Q: What surface does this antibody Fv cover on its target, small, acid-soluble spore protein H from Bacillales?

Target: MDTRRAQEIIDSPVMINVTHQGVPIYIKDVDPDRETATIYPMDDTGNEQEVDVNALIENAEQNRPH

Starting Fv: VH: EVQLQESGAELVRPGTSVKMSCKAAGYTFTSYWIGWVKQRPGHGLEWIGDIRPENGRTNYNEKFKGKATLTADTSSSTAYMQLSSLTSEDSALYYCARIAKQPGGGFDYWGQGTLVTVSA VL: DIVMTQSPASLSASVGETVTITCRASENIFNALTWYQQKQGKSPQLLVYNANNLDEGVPSRFSGSGSGTQFSLKINSLQPEDFGSYYCQHNYQLPATFGTGTKLEIK

The predicted pose of the binder on its target:
């Protein structure tokens, strides 16, 4: 995804599923200048890491509006 | 301290409209979604919808589309809900509440509720 | 819509007892589950967010657990101030529906 979509996900009133390398994660923050995001696993909130935003995958089947 | 102050109780007739307010204090009003919740005895809590004051974006529960209209005034830090075509089924306690920024988080602060009574 | 079902609908317990309230979602909501306490004549108050995180100032005798479709709220050593109604809510997708509620009464 891009930085604009990642920021929209952070601002969402409900949870939106995102994976990084197949692992479900939360997006904590986005750096638009570096095009990176700070993420942590849904089941390991103390394990933060910075990754490229384009490595984040939104699950379109679960998150698509009808 | 975060506060949501709702407008006072309303006694109204069927077929009319009512507009209630939710004034926010103690935080950046434009940074958080405000949700609205209906409570009737025997019906629990019902999510009506929410609004993002920054841009006026809204989401509605399908059950309340055409019944509820959500607006916000950023200059007064106030969210509004208008209920139209009132019937006895609309008699309830209505809360506004702030949606937490934590992903999948719920309502972290609630107003005191506005009681709406629809009576002939 | 995701249906949230709470169990039991009501229960009576004595001060000092431990109780568990359950919440079932009709679909996977991961950990997007919130618990609220509503005392008689008051607004709901946040207790637990993301299934197992206590809100600031909530006593440690409260604990949340579960994921997916099955969730529990446990209250150890009930205190007089714990009696009231408890609601779960999912925040996984819209509409963000509430559970049916559990009324906790003094025995």

A: It covers the end of a helix, the following loop and a neighbouring strand. All structures and binding effects here are predictions, with no binder made or measured. Numbering is sequential along each chain; H: and L: mark the heavy and light chains, and target residues have no prefix.

H:Trp33, H:Asp50 and H:Ile99 surround Pro13, while L:Leu94 rests on Val14. L:Phe30, L:Ala32 and L:Tyr92 cover Met15, and H:Pro103 and L:Asn31 reach Tyr26.

Q: What do L:N31S in CDR-L1 and L:N91A and L:L94Y in CDR-L3 do?

A: They are expected to help, and enter the parent sequence, the best design so far. L:Tyr94 spans Pro13 and Val14, plausibly because rings stack well against proline. L:Ala91 keeps a backbone hydrogen bond with Met15, and L:Ser31 bonds to Tyr26 through its backbone. The pose shifts, giving H:Arg52 and H:Lys101 salt bridges to Asp11. No single edit can be credited.

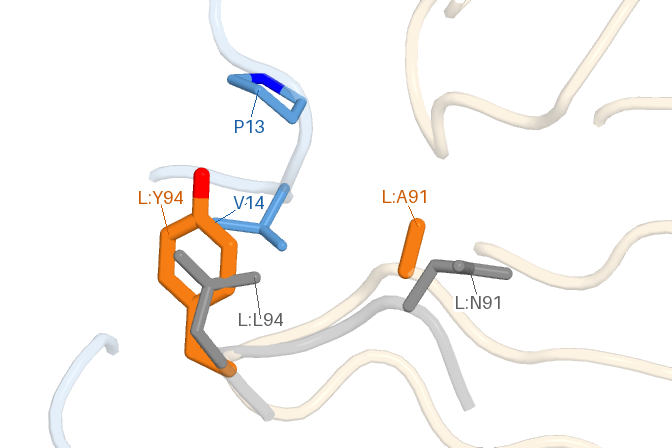
L:L94Y and L:N91A near Pro13 and Val14, with old side chains gray, new ones orange and target residues blue. In every panel, a dashed line is a polar contact in that particular model; the text counts only contacts that most of the models share.

Q: And L:E27Q with L:N50I?

A: This step is expected to hurt and is dropped. Position L:27 stays off the target. L:Ile50, in CDR-L2, gains contact with Tyr26 while H:Pro103 leaves that ring for Ile10, possibly a poor trade.

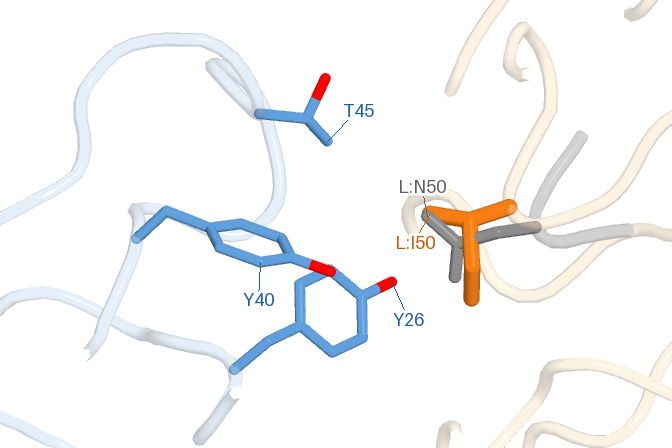
L:N50I with Tyr26, Tyr40 and Thr45.

Q: What about H:K101R in CDR-H3, with L:Y94D?

A: They are expected to hurt, so the parent sequence stands. No reliable pose emerges to explain why. Arginine keeps the charge that pairs with Asp11, but aspartate seems a poor cover for nonpolar Pro13 and Val14.

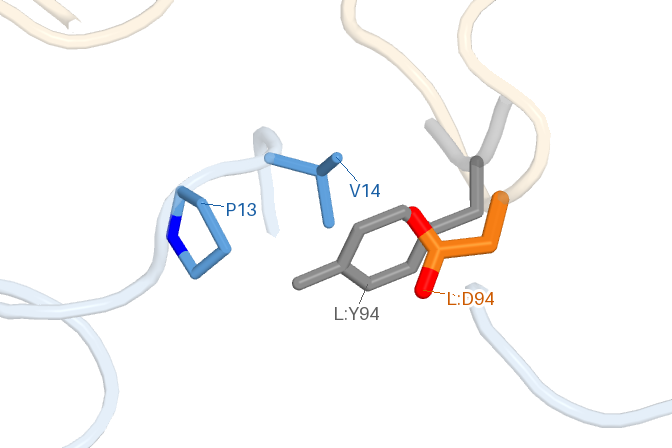
L:Y94D beside Pro13 and Val14.

Q: How do H:K101G, L:A91R and L:Q93Y fare?

A: The trio is expected to hurt and is discarded. The new contacts are uncertain. Glycine cannot keep the Asp11 salt bridge, and arginine may crowd the backbone pairing with Met15. The original L:Gln93 only grazes the target.

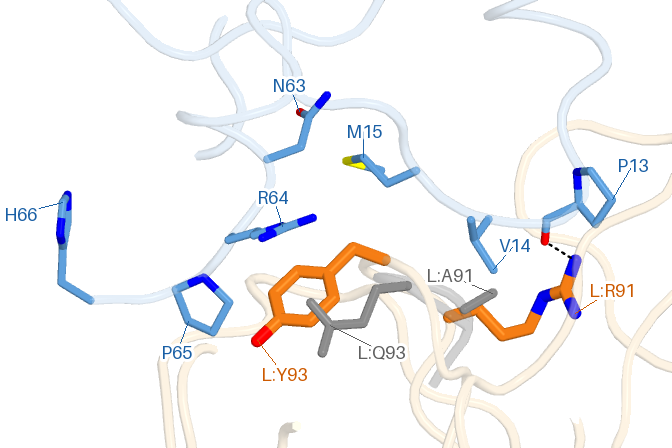
L:A91R and L:Q93Y with Pro13 to Met15 and Asn63 to His66.

Q: What follows from H:R52Y in CDR-H2 and L:A96V in CDR-L3?

A: These are expected to help, and both are carried forward. Tyrosine gives up arginine's salt bridge and merely brushes Asp11, while valine just reaches Val14. Such light contacts do not explain the gain.

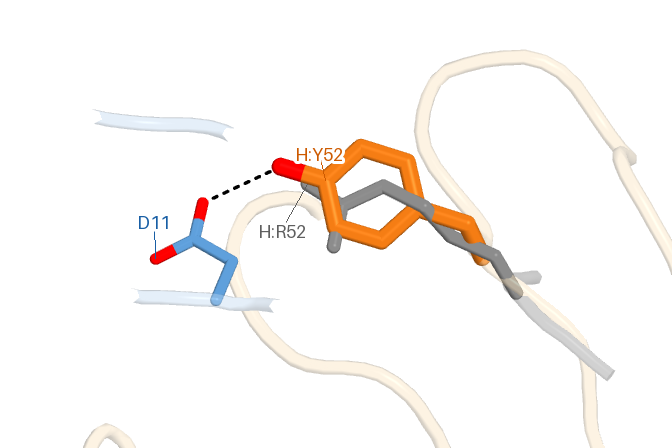
H:R52Y near Asp11.

Q: And H:S31R in CDR-H1 with L:N53M in CDR-L2?

A: They are expected to make little difference, and neither is kept. Arginine skims Asp11 as serine does, and L:53 stays clear of the target, though L:Ser31 gains a hydrogen bond to Tyr26.

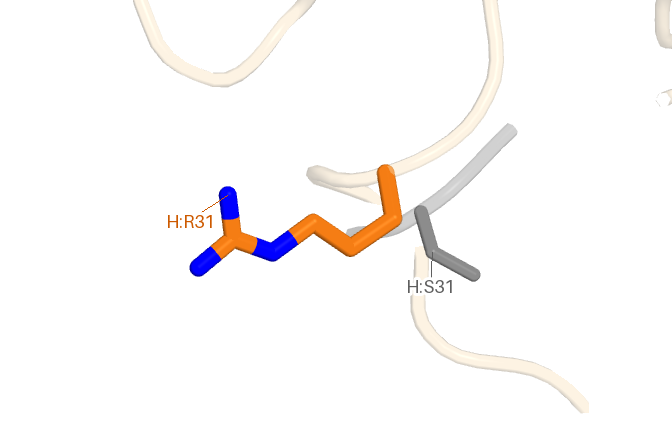
H:S31R, with no target residue close enough to draw.

Q: What about H:I99L with L:V96L?

A: This step is expected to hurt badly and is dropped. The Fv has no dependable placement. Leucine's different branching may spoil the CDR-H3 fit against Pro13, or its extra length may crowd Val14.

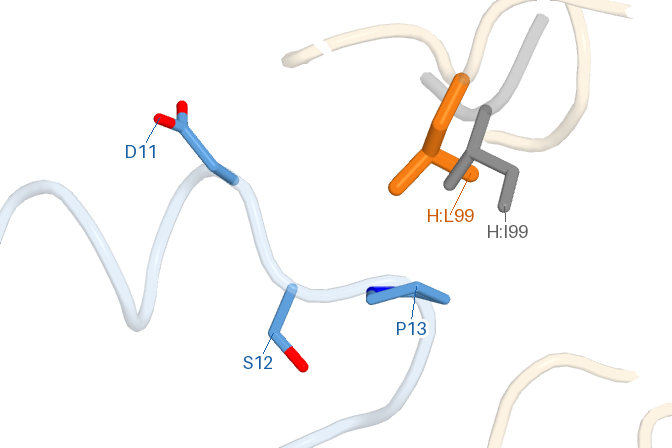
H:I99L with Asp11, Ser12 and Pro13.

Q: How about H:D50Y, H:G105T and L:F30I?

A: Together they are expected to hurt greatly, leaving the parent sequence unchanged. H:Tyr50 still meets Pro13, but the pose shifts, L:Tyr94 leaves that proline, and H:Thr105 loses glycine's faint touch on it. L:Ile30 exchanges packing against Met42 for a glancing contact with Met15.

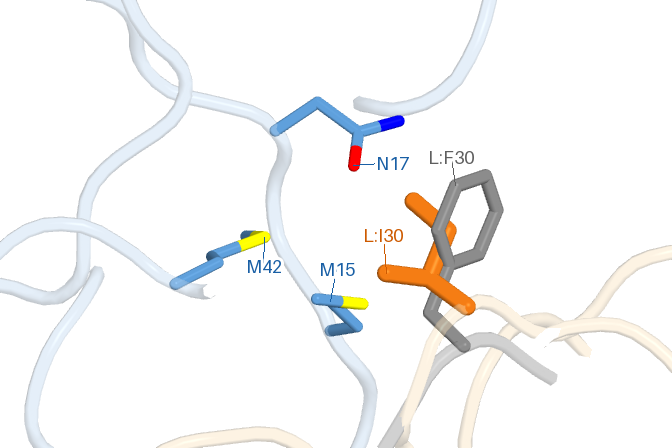
L:F30I with Met15, Asn17 and Met42.

Q: What do H:Y52V and L:F30P do?

A: They are expected to hurt severely and are set aside. Both shorter side chains lose their partners, Asp11 and Met42 respectively, and H:Lys101 stops pressing against Asp11. New contacts from H:Trp33 to Ser12 and H:Arg57 to Glu8 apparently cannot compensate.

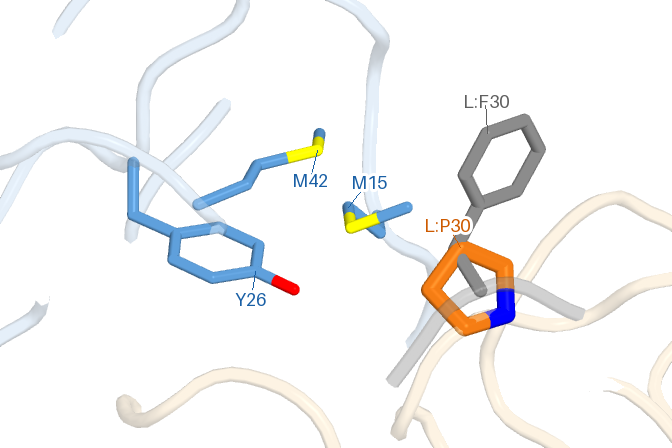
L:F30P with Met15, Tyr26 and Met42.

Q: And H:P103I with L:Y94E?

A: The pair is expected to hurt a great deal and is dropped. Isoleucine loses proline's contact with Tyr26. Glutamate leaves Pro13 and hardly reaches Val14, suggesting, like the earlier aspartate, that negative charge suits this patch poorly. H:Asp50 also slips off Pro13.

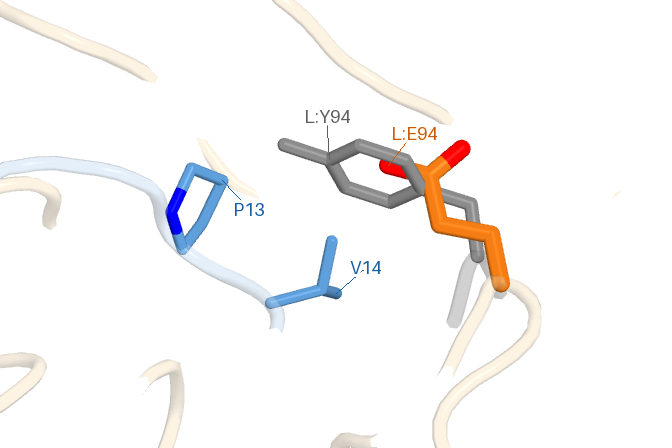
L:Y94E beside Pro13 and Val14.

Q: What comes of H:D50L and L:F30Y?

A: They are expected to hurt, so neither stays. Leucine lies against Pro13 as aspartate does, but tyrosine loses phenylalanine's contact with Met42, perhaps because its hydroxyl fits poorly there.

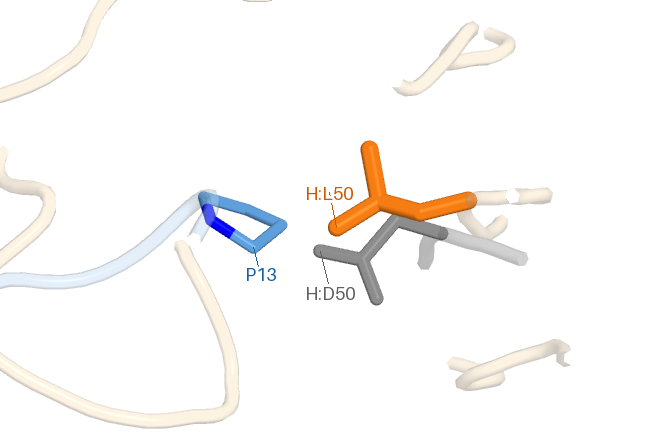
H:D50L beside Pro13.

Q: What about L:A91N and L:Y94L?

A: Restoring these starting residues is expected to hurt sharply, and the parent sequence holds. No trustworthy pose results. This supports alanine and tyrosine as a pair along Pro13 to Met15, without separating their contributions.

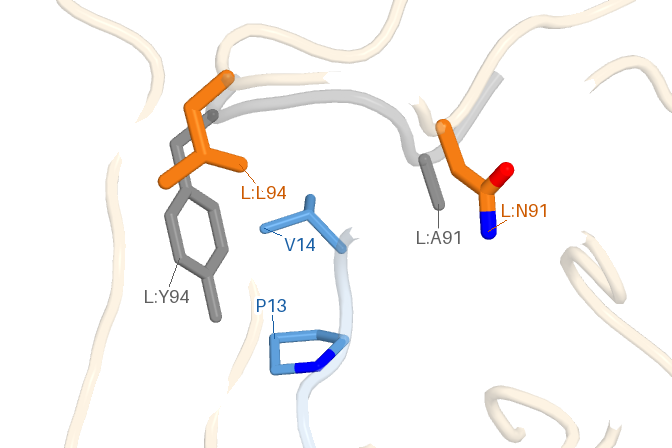
L:A91N and L:Y94L near Pro13 and Val14.

Q: And L:S31V with L:A91Y?

A: These are expected to hurt badly and are discarded. The complex is too uncertain to read. Valine removes a hydroxyl near Tyr26, and tyrosine may obstruct the backbone approach to Met15, consistent with the arginine and asparagine variants at L:91.

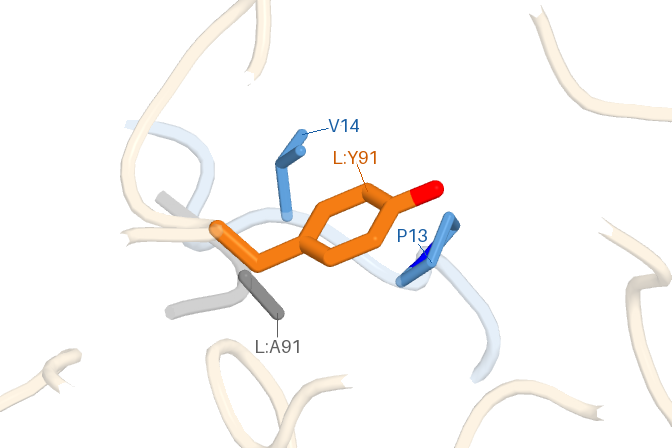
L:A91Y near Pro13 and Val14.

Q: How do H:S31N, H:Y52H and H:A100Q fare?

A: This step is expected to hurt and is not kept. None of the new residues holds the target, so the light touches on Asp11 from H:31 and H:52 disappear. In the shifted pose, H:Lys101 loses its salt bridge and H:Asp50 loses Pro13.

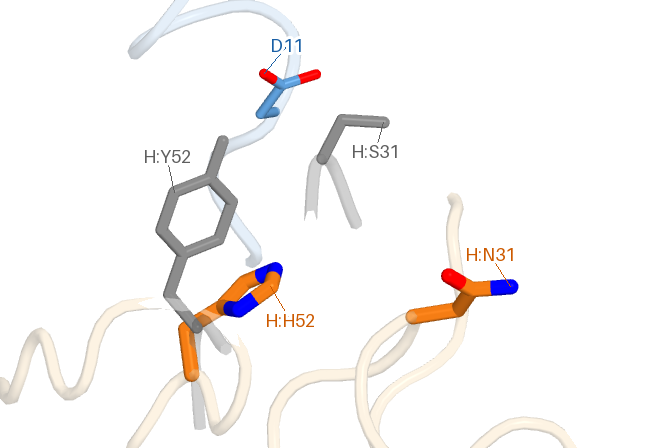
H:Y52H and H:S31N near Asp11.

Q: What about H:Y52R, L:S31T and L:Y94F?

A: They are expected to hurt and are dropped. Phenylalanine still covers Pro13 and Val14, and threonine hydrogen-bonds to Tyr26. H:Arg52 regains its salt bridge to Asp11 while H:Lys101 loses its own, which may be the more useful one.

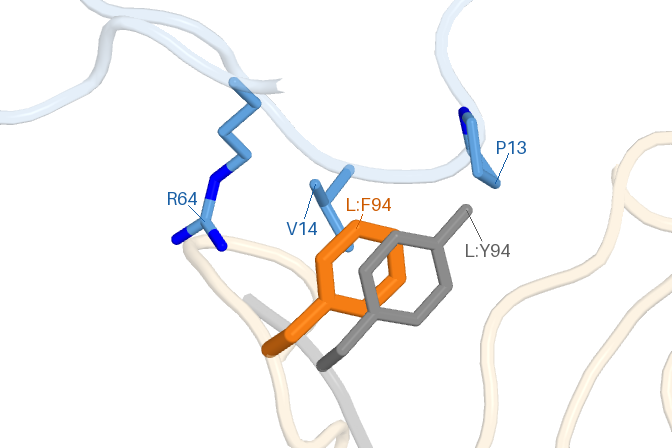
L:Y94F with Pro13, Val14 and Arg64.

Q: And H:G106S in CDR-H3, with L:F30I?

A: This pair is expected to help greatly and joins the parent sequence. L:Ile30 settles on Met15, whereas phenylalanine sits on Met42. H:Ser106, like glycine, makes no steady contact, but the pose shifts: H:Lys101 and H:Gln102 lean on Ile10, and H:Gln102 also pairs with its backbone. Serine may steady the loop. Since L:F30I also appears in a much poorer combination, context seems to matter.

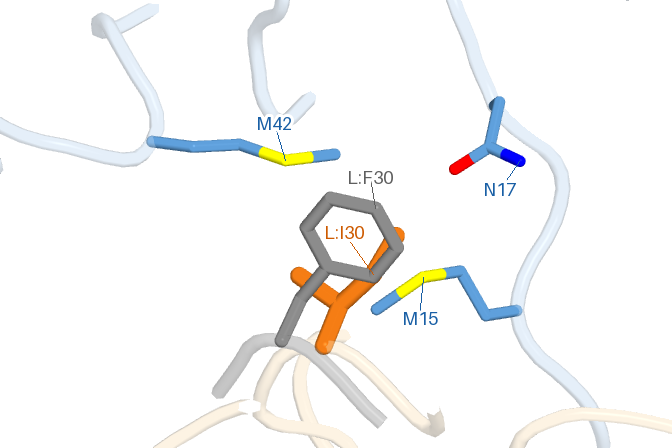
L:F30I with Met15, Asn17 and Met42.

Q: What do H:K101W and L:Y92V do?

A: They are expected to hurt severely, and neither is retained. No pose is convincing, but tryptophan cannot form lysine's salt bridge with Asp11, and valine offers Met15 less surface than the CDR-L3 tyrosine does.

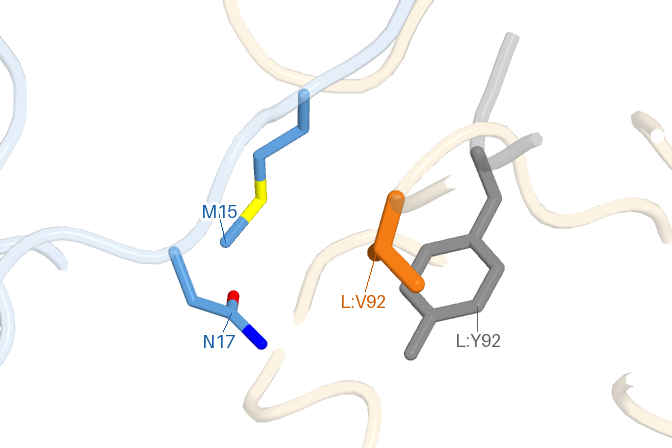
L:Y92V beside Met15 and Asn17.

Q: How about H:G105F with L:I30V?

A: The step is expected to hurt greatly and is dropped. Where glycine only skims Pro13, phenylalanine contacts Val14, Met15 and Tyr26. However, H:Gln102 trades its bonds to the Ser12 and Val14 backbones for bonds to Ile9 and Ile27, and the shorter L:Val30 scarcely reaches Met15. The added bulk may disturb a better arrangement.

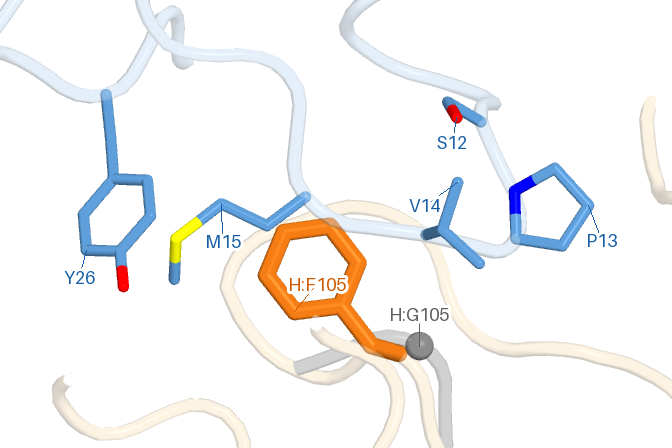
H:G105F with Ser12 to Met15 and Tyr26.

Q: Which design is best overall?

A: It combines H:R52Y, H:G106S, L:F30I, L:N31S, L:N91A, L:L94Y and L:A96V. Together they are expected to help greatly relative to the start, and the interface is modelled with confidence.

Final Fv: VH: EVQLQESGAELVRPGTSVKMSCKAAGYTFTSYWIGWVKQRPGHGLEWIGDIYPENGRTNYNEKFKGKATLTADTSSSTAYMQLSSLTSEDSALYYCARIAKQPGGSFDYWGQGTLVTVSA VL: DIVMTQSPASLSASVGETVTITCRASENIISALTWYQQKQGKSPQLLVYNANNLDEGVPSRFSGSGSGTQFSLKINSLQPEDFGSYYCQHAYQYPVTFGTGTKLEIK

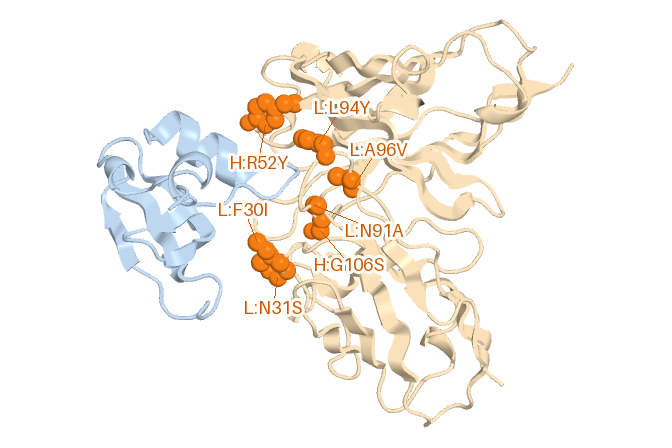
The final complex, with the target pale blue, the binder pale orange and changed side chains as orange spheres.

Q: What does this target want from a binder?

A: The predictions favor close, largely nonpolar cover for its loop: H:Trp33, H:Ile99 and the polar H:Asp50 around Pro13, L:Tyr94 across Pro13 and Val14, and L:Ile30, L:Ala32 and L:Tyr92 on Met15. Small L:Ala91 appears to leave room for backbone pairing.

Around that core, they favor positive partners for the acidic helix, with H:Lys101 at Asp11 and H:Arg57 at Glu8. H:Tyr52 hydrogen-bonds to Asp11, H:Gln102 to the target backbone, and L:Ser31 and L:Asn50 to Tyr26, on which H:Pro103 rests.

Because edits come in groups, individual preferences remain inferences. The predictions disfavor acidic residues at L:94, bulk at L:91 or H:105, and replacement of H:Ile99 or H:Lys101.